Scientist: The target is a zinc/iron-chelating domain-containing protein from Gloeocapsopsis, or one domain of it: MATWHCVKQCGACCNLDPADRPDIEDYLSPAELELYFSMVGENGWCINYDRVTRECRIYPDRPRFCRVEPAIFQEMYSIFPEELNDFAIECCQQQISGVYGDRSLEMLRFEQATKD

The starting nanobody, numbered sequentially along its chain, is: EVQLVESGGGLVQPGGSLRLSCAASGRTIRGYSLAWFRQAPGQEREFVAGISPSGGSTLYADSVRGRFTNSRDNSKNTLYLQMNSLRAEDTAVYYCAAMPIFSLRRVPSESGYNYWGQGTLVTVSS

This is the structural model for those sequences.
Amino acid sequence: MATWHCVKQCGACCNLDPADRPDIEDYLSPAELELYFSMVGENGWCINYDRVTRECRIYPDRPRFCRVEPAIFQEMYSIFPEELNDFAIECCQQQISGVYGDRSLEMLRFEQATKD
Amino acid sequence: EVQLVESGGGLVQPGGSLRLSCAASGRTIRGYSLAWFRQAPGQEREFVAGISPSGGSTLYADSVRGRFTNSRDNSKNTLYLQMNSLRAEDTAVYYCAAMPIFSLRRVPSESGYNYWGQGTLVTVSS
Repeated sequence: MATWHCVKQCGACCNLDPADRPDIEDYLSPAELELYFSMVGENGWCINYDRVTRECRIYPDRPRFCRVEPAIFQEMYSIFPEELNDFAIECCQQQISGVYGDRSLEMLRFEQATKD
Repeated sequence: EVQLVESGGGLVQPGGSLRLSCAASGRTIRGYSLAWFRQAPGQEREFVAGISPSGGSTLYADSVRGRFTNSRDNSKNTLYLQMNSLRAEDTAVYYCAAMPIFSLRRVPSESGYNYWGQGTLVTVSS
């Protein structure tokens, strides 16, 4: 059974390319939407993403839409807490595949980290 | 697990209409994009139509644009495909599929989908 974990130095969720998220207005308040677009940097990469360390510079203070938490996903995606684990894994796989590819090292590391 | 079951397939004359349904169970799919794919005998499975979790964004293959309408009812956990002006080349097994969230780049690619139905046959013949 797979268990979701945020894999260190993955970085997939820090690619905020708006072209991949035409629905983003449906999930974010006006204030959050403004914050989201202010964070989008070159080639879609978040301005807070450190390419050398491959970490988010503001990880402990990430906005709501960057967190995998039961209440947040229920509010944003209508996903019940008992469904969160599987949904989060699926979301991360989608994002890693889109950013790095299905056969990427990042995908392999994510899948190994979620096996328990 | 999400389980998807298609229905509404059948035999129809060219120029006719059919409405397909895809009922989901096991989990709410409100956070999932939904799509229709089809596979004719001897052909690769191809994208037909996709719809975002809210229903606010839709994407259609060029071959069906203007003839097919994709819609969803999240309160009933159901996806619909209204098919009008049917042609012989629309004959195929139609599959319902689900993936998290909506991505214009990923929605038309069958490799992005986590859950698939068993399919429903549509035959367009006189």

Where does it sit?

Colleague: On an acidic surface spanning the target's Asp17 to Asp26, Tyr77 to Phe80, and a helical stretch including Phe87, Glu90, Cys91 and Gln94. All structures and outcomes here are computed, with no experimental confirmation.

Scientist: Call the best design so far the template. Edits are always in the nanobody, and the partners we name are the target's. The first candidate has serine in place of Arg30, which rests on Ser78 from CDR1, and alanine in place of Gly112, whose CDR3 backbone hydrogen-bonds to Gln94. Does it outperform the template?

Colleague: No, it is predicted to underperform badly. No reliable pose emerges, so contacts cannot tell us which edit is responsible.

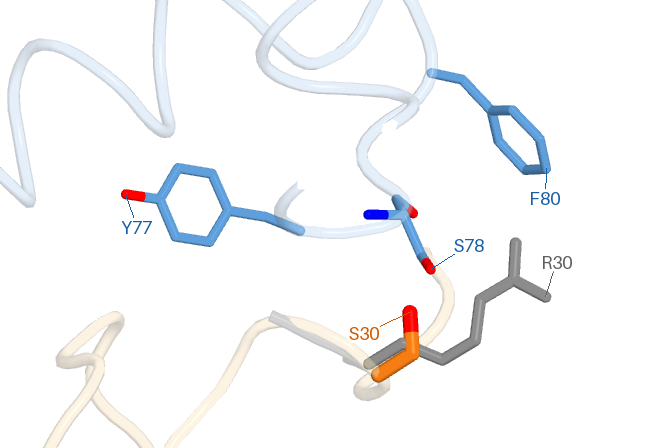
Serine in place of Arg30, overlaid on the template's pose near Ser78 and Phe80, with the old side chain gray, the new orange and the target blue. Only one of the repeated predictions is pictured each time, with dashes for its possible hydrogen bonds; the text follows the consensus of the predictions, so the two can differ.

Scientist: Take tyrosine in place of CDR2's Ser52, against Asp23, and alanine in place of CDR3's Ile101, against Tyr77 and Cys91. Where does that stand?

Colleague: Far behind in the prediction, again without a trustworthy pose. Alanine may leave a hydrophobic gap, or tyrosine may crowd Asp23.

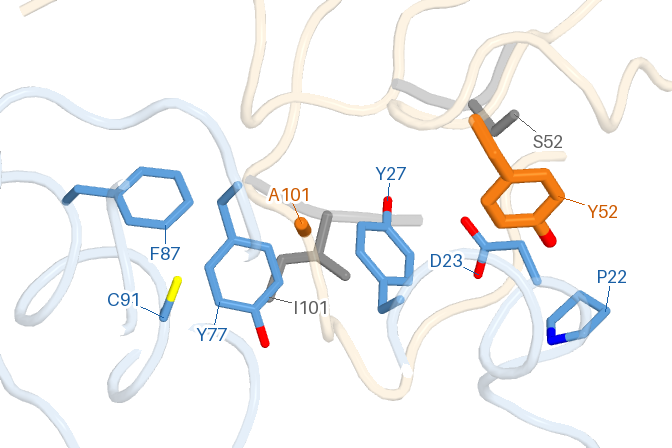
Tyrosine in place of Ser52 and alanine in place of Ile101, with Asp23, Tyr77 and Cys91.

Scientist: With leucine in place of that same Ile101, and arginine in place of Pro108, a CDR3 residue with no stable contact, does it bind more or less avidly?

Colleague: Much more avidly, the prediction suggests, so this becomes the template. Leu101 keeps Tyr77 and Cys91 and adds Phe87. Nearby, Leu104 gains a backbone hydrogen bond with Asp20, and Arg105 a salt bridge with Asp17. Leucine's branching may fit the hydrophobic patch better, though Arg108, still without a steady partner, could help through charge or loop shape.

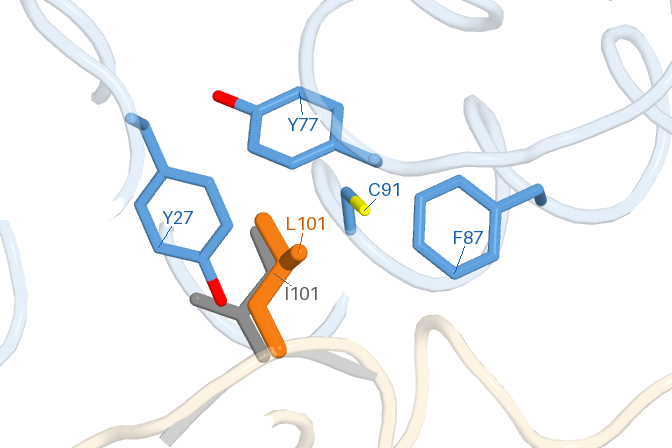
Leucine in place of Ile101, with Tyr77, Phe87 and Cys91.

Scientist: Consider lysine in place of Arg30, on Ser78, and aspartate in place of Tyr32, which lies against Phe87 from CDR1 and hydrogen-bonds to Glu90. What happens to affinity?

Colleague: Predicted affinity falls. Lys30 still meets Ser78, but Asp32 only grazes Phe87 and loses the hydrogen bond. Trading an aromatic ring for negative charge near Glu90 is the likelier cost.

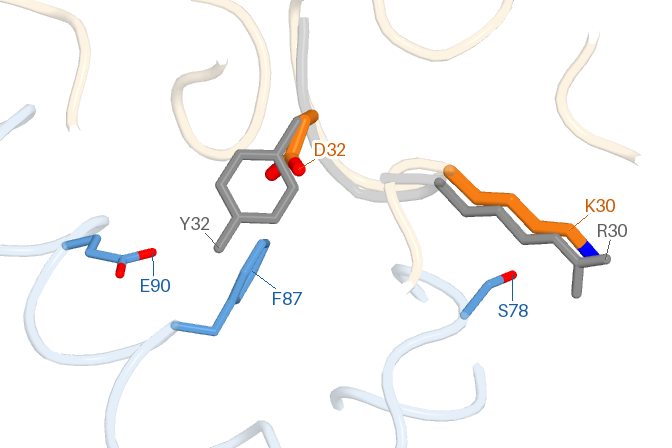
Lysine in place of Arg30 and aspartate in place of Tyr32, with Ser78, Phe87 and Glu90.

Scientist: In CDR3, Phe102 covers Pro22 and Asp23, and Asn114 touches Glu90. What is expected with leucine in place of Phe102 and arginine in place of Asn114?

Colleague: Binding is likely much impaired. Leu102 keeps both partners, while Arg114 merely brushes Glu90, Gln93 and Gln94. The contacts hardly explain so large a drop, although aromatic rings often stack well on proline.

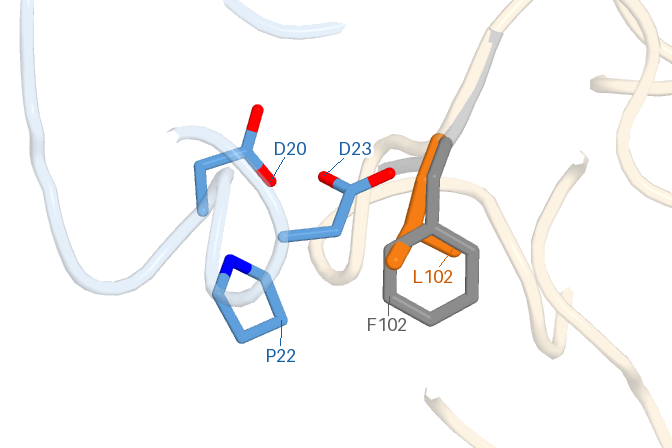
Leucine in place of Phe102, with Pro22 and Asp23.

Scientist: Next is arginine in place of Ser54, which hydrogen-bonds to Asp26 from CDR2, and isoleucine in place of Arg105, CDR3's salt bridge to Asp17 and Asp20. Weaker or stronger?

Colleague: Neither; computed binding is steady, and the template stays. Ile105 loses the salt bridges but retains a backbone bond to Asp20. Arg54 lies against Asp26 and Tyr27 and bonds to the backbones of Asp26 and Met76. Gains may offset losses, or those bridges may matter little.

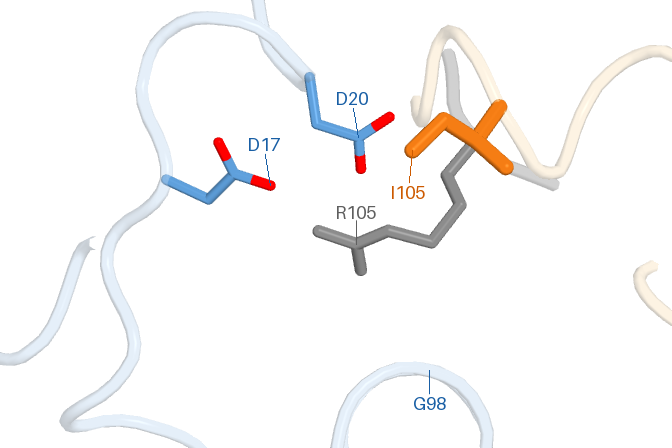
Isoleucine in place of Arg105, with Asp17 and Asp20.

Scientist: Tyr32 meets Phe87, and both it and CDR3's Tyr115 hydrogen-bond to Glu90. Does valine in place of Tyr32, with phenylalanine in place of Tyr115, beat the template?

Colleague: No, it is predicted to do worse. Val32 scarcely reaches Phe87, and Phe115 touches Glu90 without bonding. The carboxylate probably misses those hydroxyl donors.

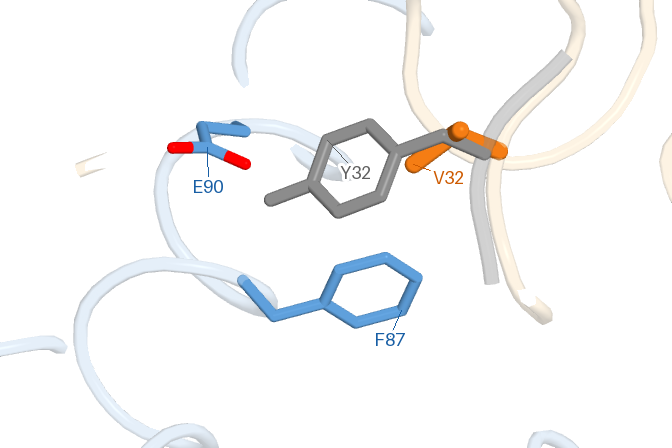
Valine in place of Tyr32, with Phe87 and Glu90.

Scientist: Where does proline in place of Leu101, on Tyr77, Phe87 and Cys91, leave us, together with serine in place of Gly112, now only skimming Gln94?

Colleague: Well behind, by a large predicted margin. Ser112 makes a backbone bond to Gln94, but Pro101 retains just a faint touch on Cys91, and Leu104 loses its bonds to Asp20. Proline plausibly both empties the patch and distorts the loop.

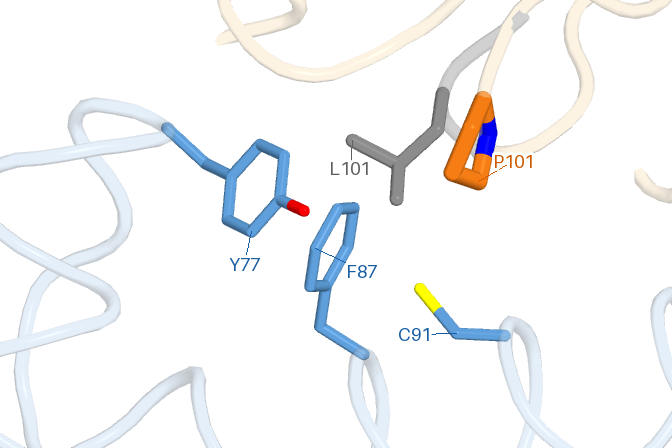
Proline in place of Leu101, with Tyr77, Phe87 and Cys91.

Scientist: In CDR3, try alanine in place of Pro100, against Phe87, Glu90, Cys91 and Gln94, and phenylalanine in place of Leu104, against Asp20 and Pro22. More avid or less?

Colleague: Less, as modelled. Phe104 preserves leucine's contacts, while Ala100 loses Gln94. Proline's ring may supply both packing and rigidity, though the edits are not separated.

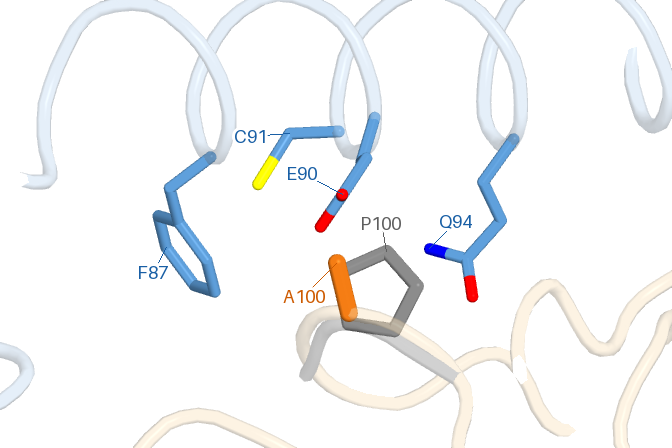
Alanine in place of Pro100, with Phe87, Glu90, Cys91 and Gln94.

Scientist: What happens to affinity with aspartate in place of Tyr32, the partner of Phe87 and Glu90, and leucine in place of Ser103, which hydrogen-bonds to Asp20 from CDR3?

Colleague: Predicted affinity drops sharply, and the pose is uncertain. Both edits remove hydroxyls that bond to acidic residues, which may be why.

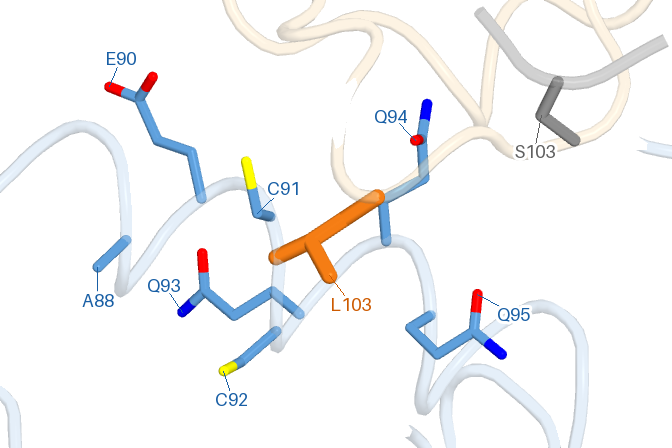
Leucine in place of Ser103, overlaid on the template's pose near Cys91, Gln94 and Gln95.

Scientist: CDR1's Arg27 touches Glu83 and pairs with Glu90, while Gly112 skims Gln94. What should we expect from tyrosine in place of Arg27 and alanine in place of Gly112?

Colleague: Likely improved binding, and this is the new template. Tyr27 lies against Glu83 and Asp86, hydrogen-bonding to the latter, and Ala112's backbone bonds to Gln94. Either could contribute. Alanine's presence here also points suspicion toward Ser30 in the first candidate, although the background differs.

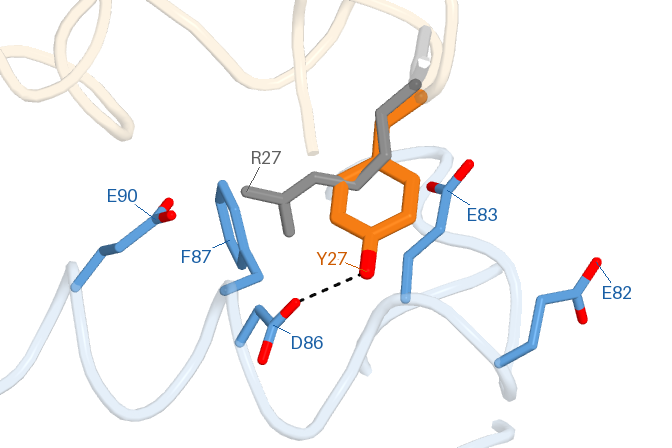
Tyrosine in place of Arg27, with Glu83, Asp86 and Glu90.

Scientist: Does glutamate in place of that Tyr27, on Glu83 and Asp86, plus leucine in place of Phe102, on Pro22 and Asp23, weaken or strengthen binding?

Colleague: It greatly weakens predicted binding. The pose shifts: Glu27 has no lasting partner, Leu102 only brushes Asp20, and Arg105 loses its Asp20 salt bridge. Charge repulsion and the missing ring may both count.

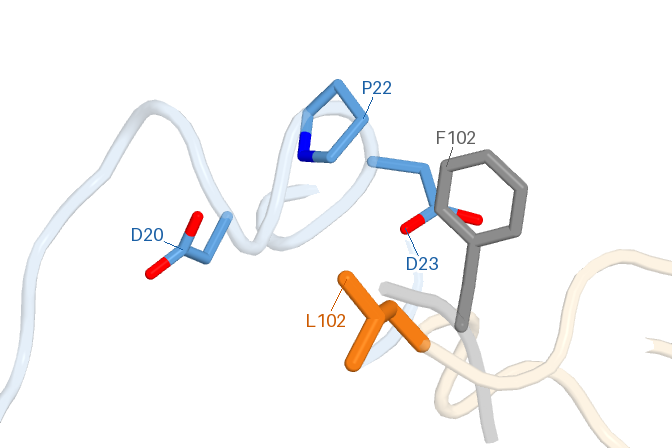
Leucine in place of Phe102, with Asp20, Pro22 and Asp23.

Scientist: CDR2's Pro53 grazes Asp23 and the target's Tyr27; CDR3's Arg106 hydrogen-bonds to Gln94 and Ser97. Is tyrosine in place of Pro53, with asparagine in place of Arg106, superior?

Colleague: No, it is predicted to be far inferior. In a shifted pose, Tyr53 meets Asp26 and the target's Tyr27, Asn106 moves to Asp20 and Pro22, and Leu101 leaves Phe87. Arginine's reach may anchor the loop, or the bulky tyrosine may displace it.

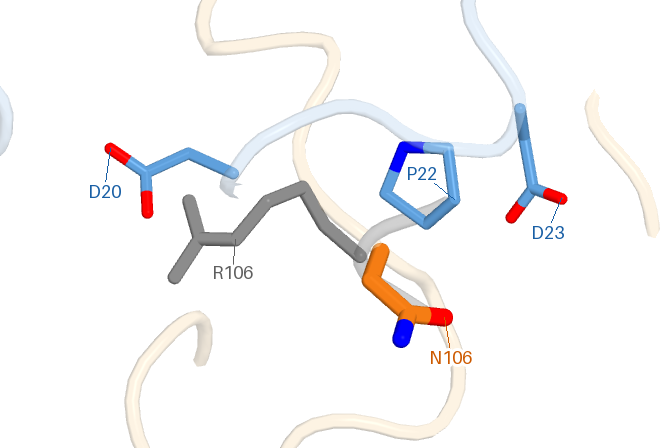
Asparagine in place of Arg106, with the template overlaid on the new pose near Asp20 and Pro22.

Scientist: Where does arginine in place of the nanobody's Tyr27, on Glu83 and Asp86, stand when joined by alanine in place of CDR1's Gly31, which hardly touches Tyr77, Ile79 and Phe87?

Colleague: Level in the prediction, so the template stays. Arg27 trades Asp86 for the Glu90 salt bridge, and Ala31 settles against its hydrophobic neighbors. That methyl may compensate, or tyrosine may offer little over arginine.

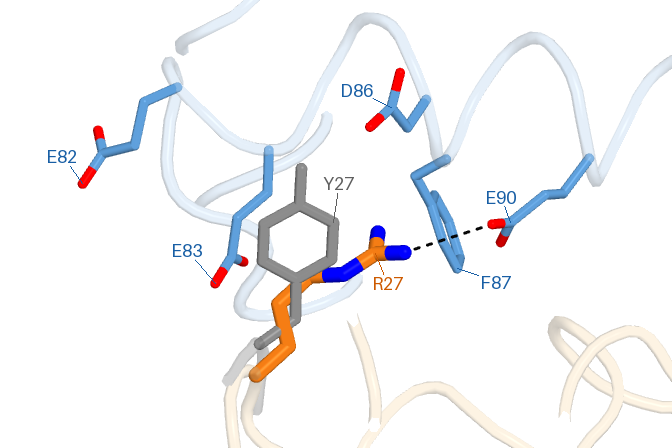
Arginine in place of Tyr27, with Glu83, Asp86 and Glu90.

Scientist: With phenylalanine in place of Tyr32, on Phe87 and bonded to Glu90, and histidine in place of Asn114, beside Glu90, is binding more or less avid?

Colleague: Less avid, as computed. Phe32 keeps Phe87 but loses the Glu90 bond, while His114 gains one. Tyr32's hydroxyl seems hard to replace, unless histidine carries its own cost.

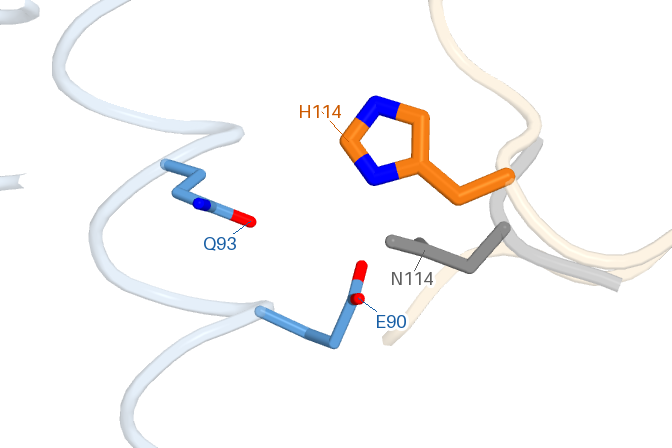
Histidine in place of Asn114, with Glu90 and Gln93.

Scientist: What does asparagine in place of Phe102, over Pro22 and Asp23, do to affinity alongside arginine in place of Asn114, by Glu90?

Colleague: It lowers predicted affinity greatly. Asn102 keeps the same neighbors, and Arg114 leaves Glu90 to bond with Gln93. Every replacement of Phe102 accompanies a large loss, suggesting the ring matters, though none comes alone.

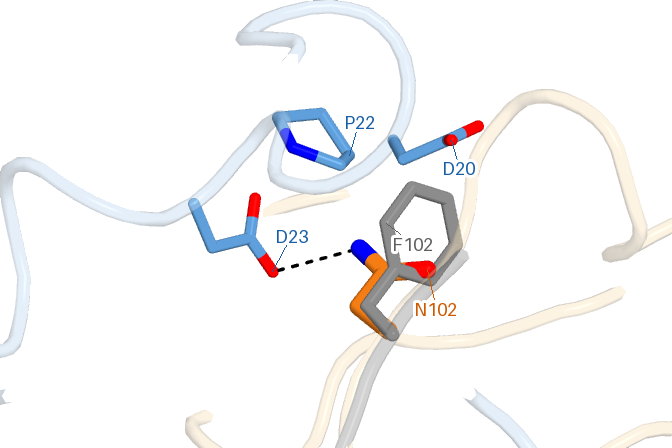
Asparagine in place of Phe102, with Pro22 and Asp23.

Scientist: What is expected from leucine in place of Thr28, whose CDR1 backbone bonds to Glu83, and lysine in place of Ser103, bonded to Asp20?

Colleague: Likely comparable binding, so neither is kept. Leu28 has no stable contact, and the nanobody's Tyr27 loses Asp86. Lys103 touches Asp20 and bonds to Gln95, but sits near the like-charged Arg21. Gains and losses may cancel.

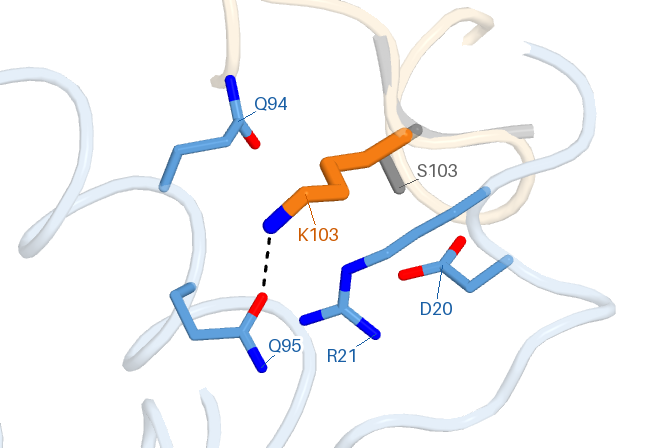
Lysine in place of Ser103, with Asp20, Arg21 and Gln95.

Scientist: Which design is best overall?

Colleague: The template carrying Tyr27, Leu101, Arg108 and Ala112, which has a confident pose and is predicted to bind far better than the start: EVQLVESGGGLVQPGGSLRLSCAASGYTIRGYSLAWFRQAPGQEREFVAGISPSGGSTLYADSVRGRFTNSRDNSKNTLYLQMNSLRAEDTAVYYCAAMPLFSLRRVRSESAYNYWGQGTLVTVSS

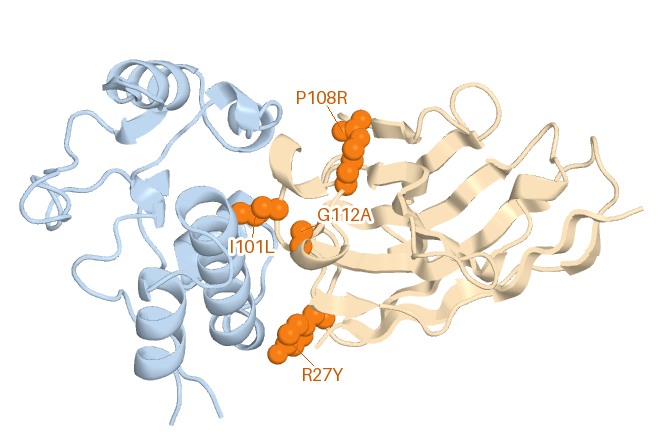
The final complex, with the target pale blue, the nanobody pale orange and side chains differing from the start as orange spheres.

Scientist: What does this target want from a binder?

Colleague: The predictions favor a CDR3 with Pro100 and Leu101 filling the hydrophobic patch formed by Tyr77, Phe87 and Cys91, and aromatic Phe102 over Pro22. Around these, they favor hydrogen-bond donors: Tyr32 and Tyr115 for Glu90, Arg106 for Gln94 and Ser97, and Leu104's backbone for Asp20. The nanobody's positions 27, 103 and 105 appear more tolerant.

They disfavor acidic side chains at 27 or 32, alanine or proline at 101, and losing Phe102's ring or Tyr32's hydroxyl. Added positive charge is no guarantee, as the Arg114 candidates show. Because the edits come in pairs, each preference remains an inference.